Scientist: The target is a DUF2442 domain-containing protein from Bacteroidia: MWIEVTNASYLDGYRILVRFNDGASRVCDFSELVKRYPVFRPLADLSLFRRFRVTDTLEWEDGRIDIAPEYLYENGVPA

The starting binder is a nanobody, numbered sequentially along its chain: QLQLVETGGGLVKPGGSLRLSCVVSGFYLNFYIMAWVRQAPGKELEWVSSIRRYGGSTYYEDSVKGRFTISTDNAKNTLYLQMSSLKPEDTAVYYCARERRRRRRFAYWGQGTQVTVSS

Where does it sit?

Colleague: Its CDR1 loop meets a hydrophobic patch formed by target L33, Y37, F40 and Y71. CDR2 faces the target helix bearing E70 and E74, while CDR3 reaches target W2 and the acidic D56, E59 and D66. The structures are computed, and every effect comes from a model's assessment of the interface, not a measurement.

Scientist: The first round is Y59F. Does binding go down?

Colleague: No, it is predicted to stay level. Either ring at this CDR2 position rests against target W2, so the hydroxyl seems dispensable in this setting. The starting design remains the reference, the one each round builds on until something beats it.

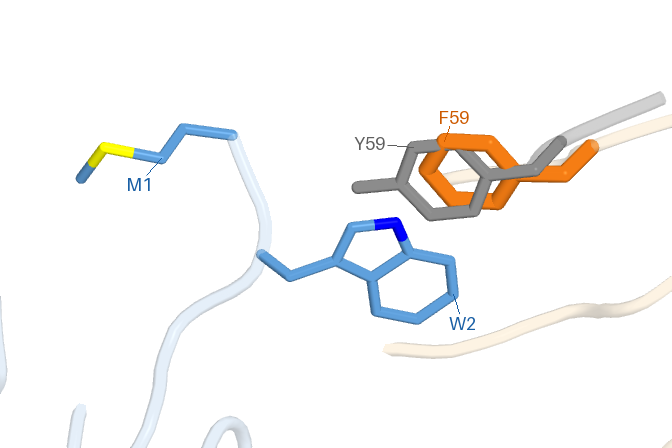
Y59F near target M1 and W2, with the old side chain gray, the new one orange and target residues blue. In every panel, a dashed line is a polar contact in that particular model; the description keeps to bonds found in a majority of the models.

Scientist: Is G55R an upgrade over the reference?

Colleague: Yes, a predicted upgrade, and it carries forward. This CDR2 position only grazes target E74 before and after, so contacts don't explain the gain. A positive charge may simply suit the acidic surroundings.

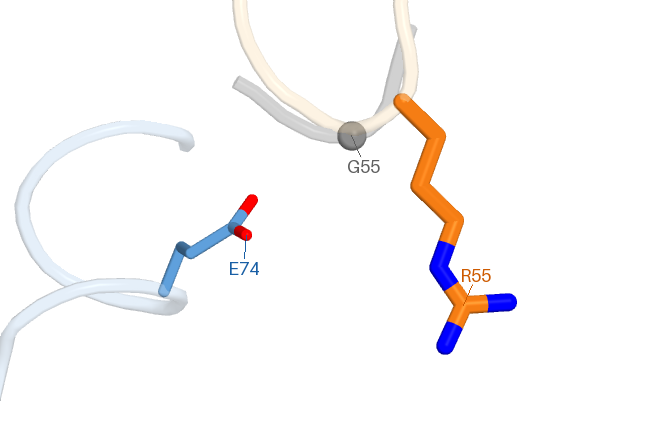
G55R beside target E74.

Scientist: Are R52A, Y54P, S57R and E99Q together an improvement or a regression?

Colleague: An improvement in the model, giving a new reference. In CDR2, A52 still touches target E70 but gives up arginine's salt bridge to it and hydrogen bond to the target's M1 backbone. P54 lies against target Y71 and E74, where tyrosine meets E70 and E74. R57, replacing a serine with no steady partner, reaches target I3 and E70 and forms a salt bridge with E74.

In CDR3, Q99 settles against target W2. Elsewhere, binder W47 also meets W2, and binder Y59 and R55 gain hydrogen bonds to target E70 and E74 respectively, while binder Y32 loses its bond to target D66. No single replacement can take the credit.

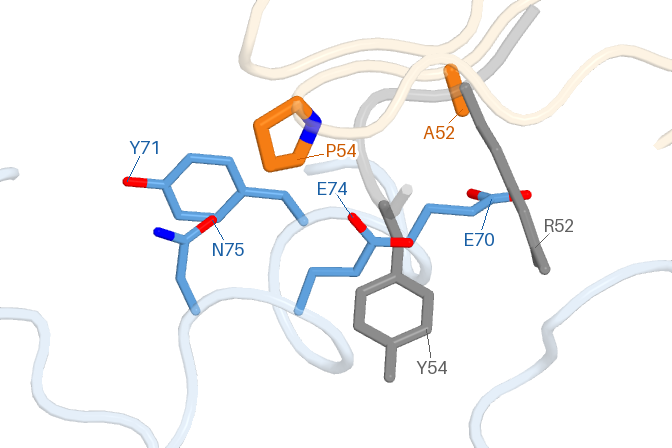
Y54P and R52A near target E70, Y71 and E74, with the old binder laid onto the new pose.

Scientist: Does R53G help or hurt?

Colleague: It helps predicted binding greatly and joins the reference. Arginine here in CDR2 only brushes target E70 and Y71, and glycine is similarly aloof. The neighbours change, though: binder Y59 closes against target E70, and binder R57 trades its E74 salt bridge for a hydrogen bond to the target's M1 backbone. Glycine's small size or backbone freedom may let the loop seat better.

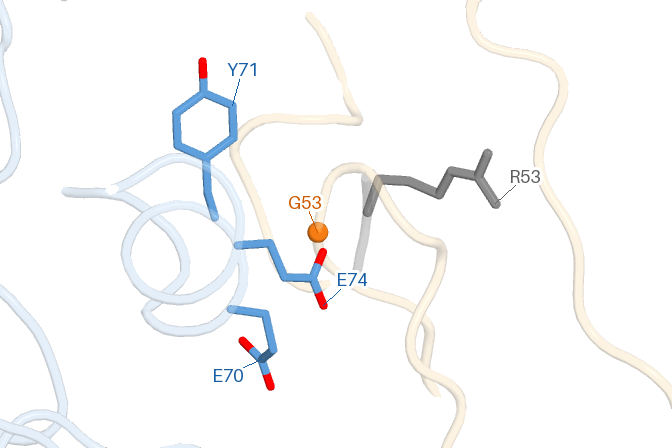
R53G near target E70, Y71 and E74.

Scientist: R102I: keep or toss?

Colleague: Either, since modelled binding is about the same, so the reference keeps arginine. Both residues at this CDR3 position touch target T55 and make a backbone hydrogen bond to target D56, which suggests the charge matters little.

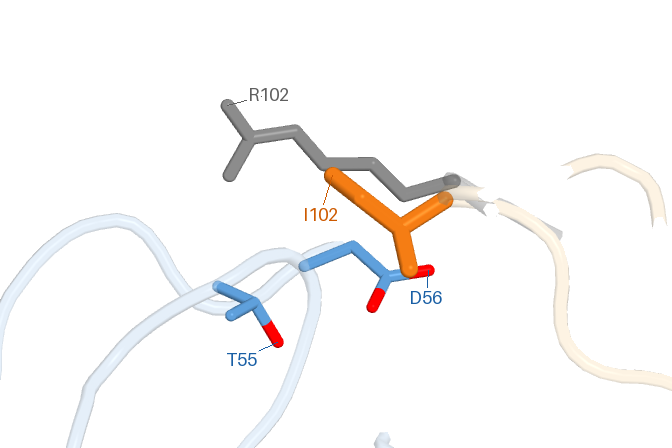
R102I beside target T55 and D56.

Scientist: Does Y28N leave binding intact?

Colleague: Yes, essentially untouched in the prediction, and the reference stands. The CDR1 tyrosine leans on target Y37, whereas asparagine hardly reaches it. That ring contact apparently contributes little.

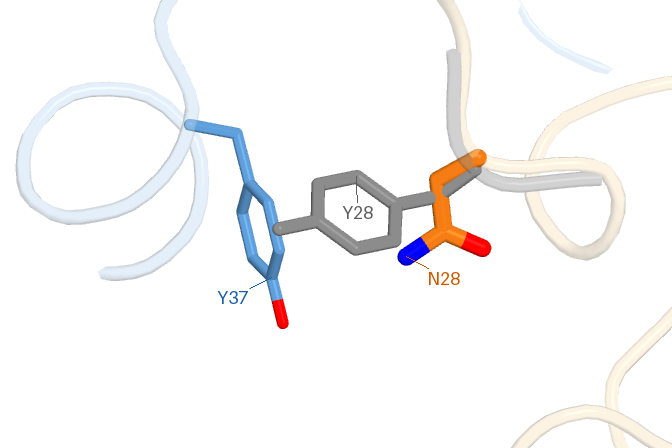
Y28N beside target Y37.

Scientist: After F31G, does binding go down?

Colleague: Yes, predicted binding falls sharply, so F31 stays. This CDR1 ring nestles among target L33, Y37, F40, I67 and Y71. Glycine preserves the backbone hydrogen bond with target A68 but loses all that packing, so burial of the ring is probably what counts.

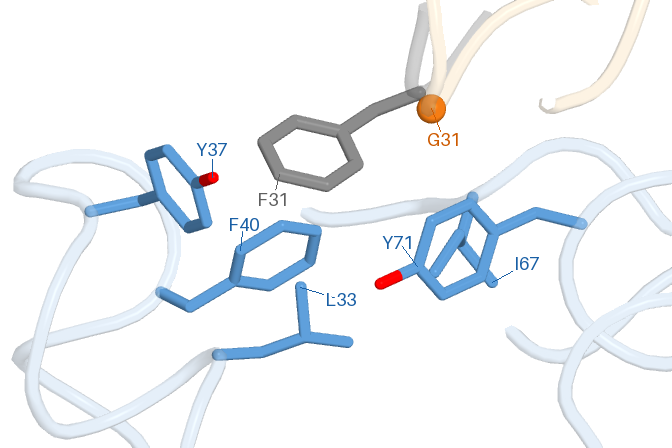
F31G amid target L33, Y37, F40, I67 and Y71.

Scientist: Is the round combining N30Y, G53H, R101K and R102K an upgrade?

Colleague: No, it is a large predicted downgrade and is dropped. Binder Y30 gains packing against target Y71, and H53 a backbone hydrogen bond with it. But K101 moves to target T55, abandoning arginine's contact with W2 and salt bridge with E4, and K102 loses the hydrogen bond to target D56. Keeping a charge doesn't guarantee keeping its contacts, though the blame can't be assigned to one replacement.

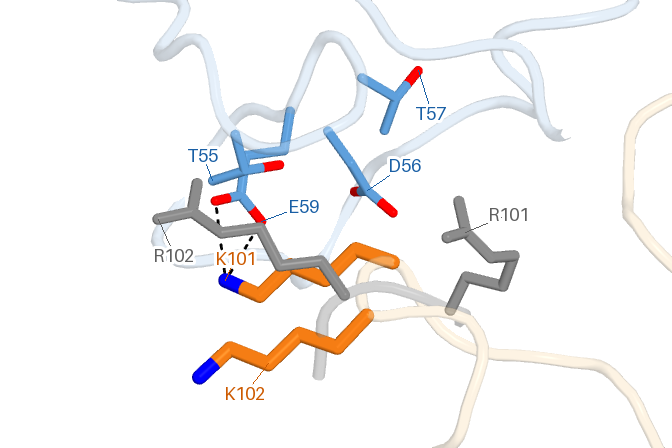
R101K and R102K near target T55, D56, T57 and E59, with the old binder laid onto the new pose.

Scientist: Is R102Y an improvement or a regression?

Colleague: Neither; it is computed to perform on par, and the reference is unchanged. Tyrosine keeps the contact with target T55 and the backbone hydrogen bond to D56. As with isoleucine, the side chain's identity seems secondary.

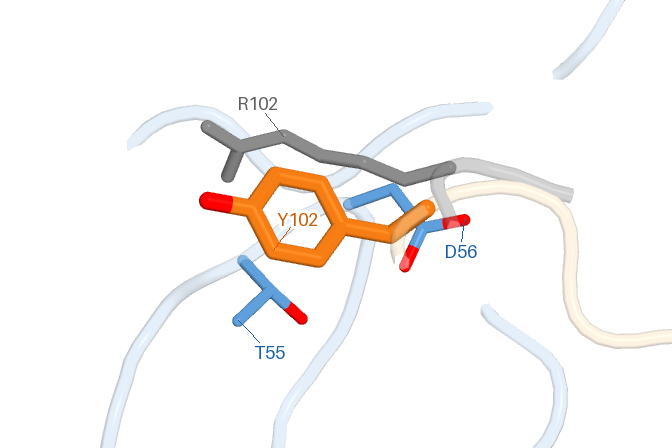
R102Y beside target T55 and D56.

Scientist: Does Y28F help or hurt?

Colleague: Neither, by the prediction, so Y28 remains. Phenylalanine meets target Y37 just as tyrosine does. Together with the asparagine result, that points to a tolerant position.

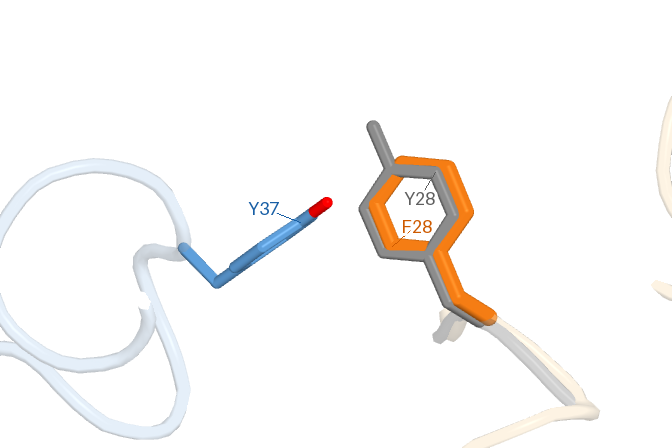
Y28F beside target Y37.

Scientist: G53D: keep or toss?

Colleague: Toss; modelled binding is far worse. Aspartate presses against target E70 and brings its negative charge close to E74. Binder R55 and R57 gain salt bridges with E74 but lose their hydrogen bonds to target E74 and M1, and binder Y59 loses its packing against E70. A side chain here seems to unsettle CDR2, perhaps aggravated by charge repulsion.

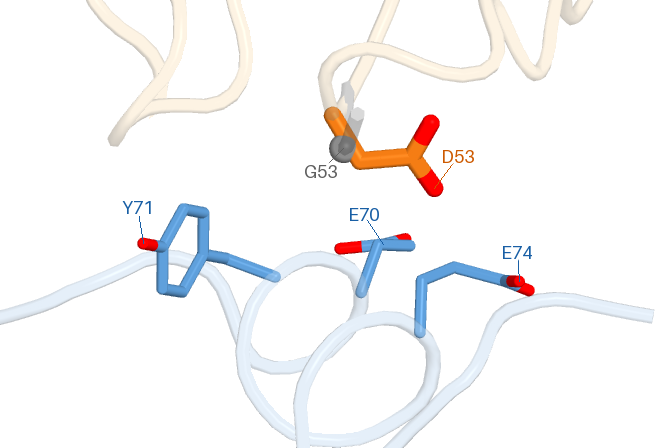
G53D near target E70, Y71 and E74.

Scientist: Does F31W leave binding intact?

Colleague: No, it impairs predicted binding and is set aside. Tryptophan keeps the backbone bond with target A68 and most of the hydrophobic contacts, exchanging target I67 for V39, while binder R57 loses its bond to target M1. The patch seems to fit phenylalanine better than a larger ring.

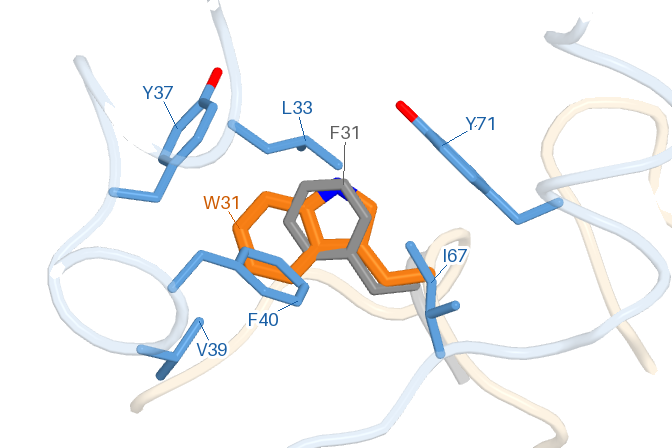
F31W amid target L33, Y37, V39, F40, I67 and Y71.

Scientist: With Y59F on the present reference, does binding go down?

Colleague: Yes, it goes down in the model, so tyrosine stays. Binder Y59 now hydrogen-bonds to target E70, which it doesn't in the starting design. Phenylalanine loses E70 and lies against target M1 and W2, while binder R57 slips off target I3 and E70, and binder W47 off W2. The hydroxyl appears to matter once it has a partner, so a neutral replacement can become costly as its neighbours change.

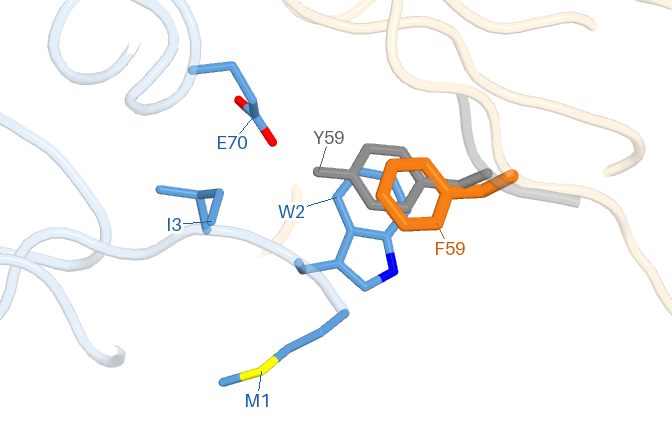
Y59F near target M1, W2, I3 and E70.

Scientist: Are A52H, G53L, P54R and R55H together an upgrade?

Colleague: No, a steep predicted downgrade, and none is kept. H52 adds contact with target Y71, but L53 and R54 find no stable partner, so proline's contacts with target Y71 and E74 disappear. H55 touches E74 without the backbone hydrogen bond. CDR2 seems to fit the helix less well, although the individual effects can't be separated.

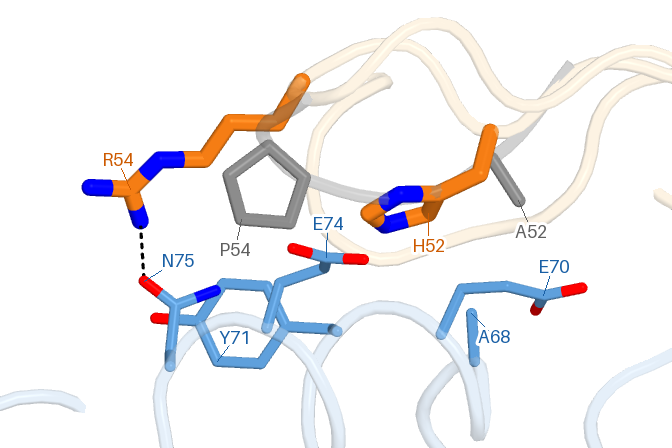
A52H and P54R near target A68, E70, Y71, E74 and N75.

Scientist: Is G53E an improvement or a regression?

Colleague: A large regression in predicted binding, so glycine stays. Glutamate scarcely meets target E70 and Y71, yet binder R55, R57 and Y59 change contacts just as they do with aspartate. Since arginine also does much worse than glycine here, space or backbone shape is a likelier common explanation than charge.

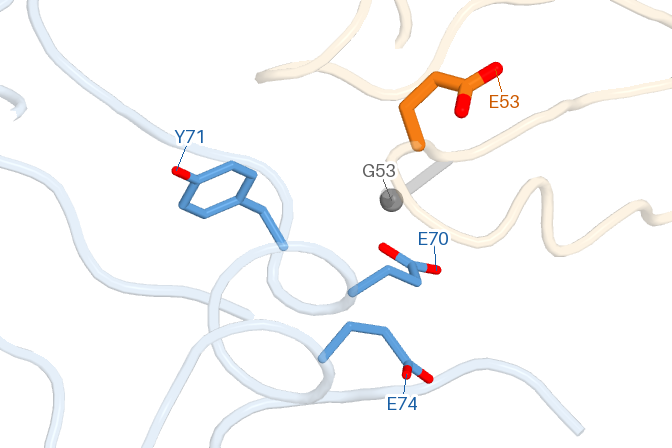
G53E near target E70, Y71 and E74.

Scientist: Does Y32R help or hurt?

Colleague: It hurts badly in the prediction and is discarded. The CDR1 tyrosine only skims target V39, F40, D66 and A68. Arginine gains a salt bridge and a hydrogen bond with D66, and binder R98 pairs with D66 too. Those contacts don't explain the loss, which is a warning against judging by salt bridges alone.

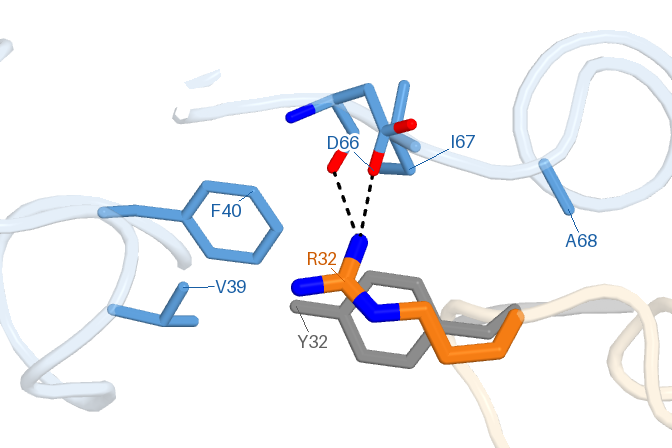
Y32R near target V39, F40, D66, I67 and A68.

Scientist: N30E, R57L, R100N and R103F in one round: keep or toss?

Colleague: Toss; computed binding worsens greatly. Binder R100 in CDR3 hydrogen-bonds to target T55 and forms salt bridges with target D56, E59 and D66, and asparagine holds none of them. L57 keeps target I3 and E70 but loses the bond to M1, while E30 and F103 merely brush target Y71 and E4 respectively. Losing the R100 network is a plausible cause, but it isn't isolated.

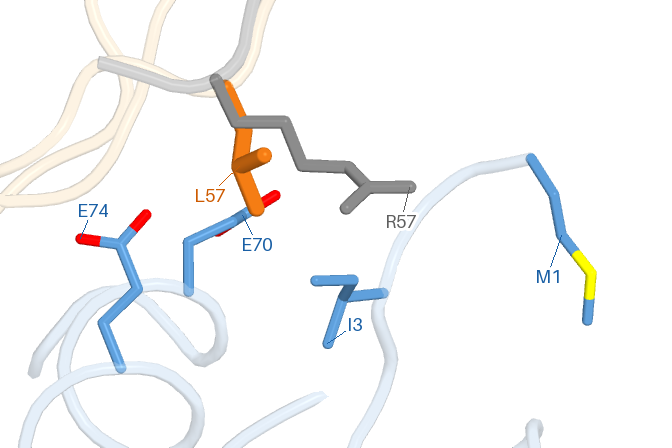
R57L near target M1, I3, E70 and E74.

Scientist: Do R55N, R57H, R100S and R101Y leave binding intact?

Colleague: No, they severely impair predicted binding. N55 loses the backbone hydrogen bond to target E74, and H57 has no lasting contact. S100 retains only a faint touch on target D66, and Y101 leaves target W2 and E4 for target T57. Stripping arginines from a binder facing so acidic a surface probably costs attraction, though each one's share is unknown.

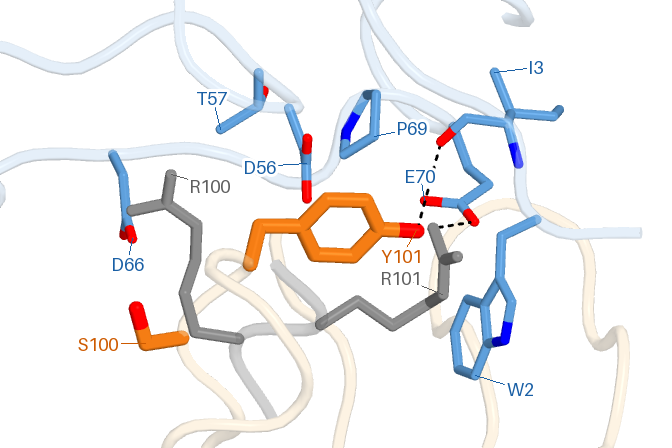
R101Y and R100S near target W2, D56, T57 and D66.

Scientist: Which design comes out best overall?

Colleague: The one carrying R52A, R53G, Y54P, G55R, S57R and E99Q, which has a confidently modelled interface and is predicted to bind far better than the start: QLQLVETGGGLVKPGGSLRLSCVVSGFYLNFYIMAWVRQAPGKELEWVSSIAGPRGRTYYEDSVKGRFTISTDNAKNTLYLQMSSLKPEDTAVYYCARQRRRRRRFAYWGQGTQVTVSS

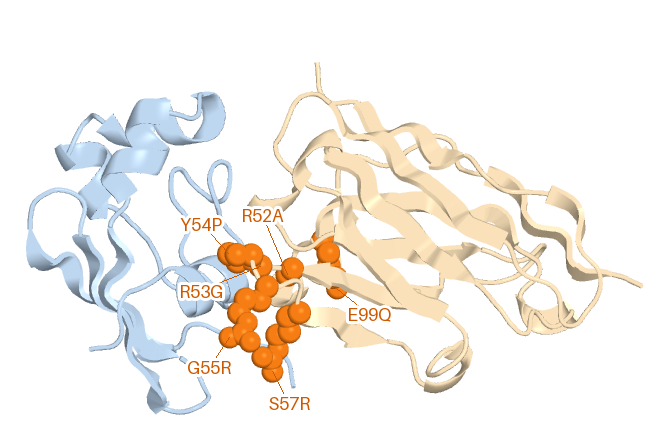
The whole final complex, with the target pale blue, the binder pale orange and side chains that differ from the start as orange spheres.

Scientist: So what does this target want from a binder?

Colleague: The predictions favor phenylalanine at binder position 31 for the hydrophobic patch, glycine at 53 beside the helix, arginine at 55 near target E74, and tyrosine at 59 where it can hydrogen-bond to target E70. Single replacements support each of those. With evidence only from combined replacements, they also favor binder A52 and P54 against the helix, R57 and R101 reaching the target's N-terminal stretch, and R100 in the acidic cluster of target D56, E59 and D66.

Binder positions 28 and 102 tolerate the alternatives tried. The predictions argue against removing or enlarging the ring at 31, putting arginine at 32, placing a bulky or acidic side chain at 53, or giving up several of the arginines that face the target's acidic residues at once.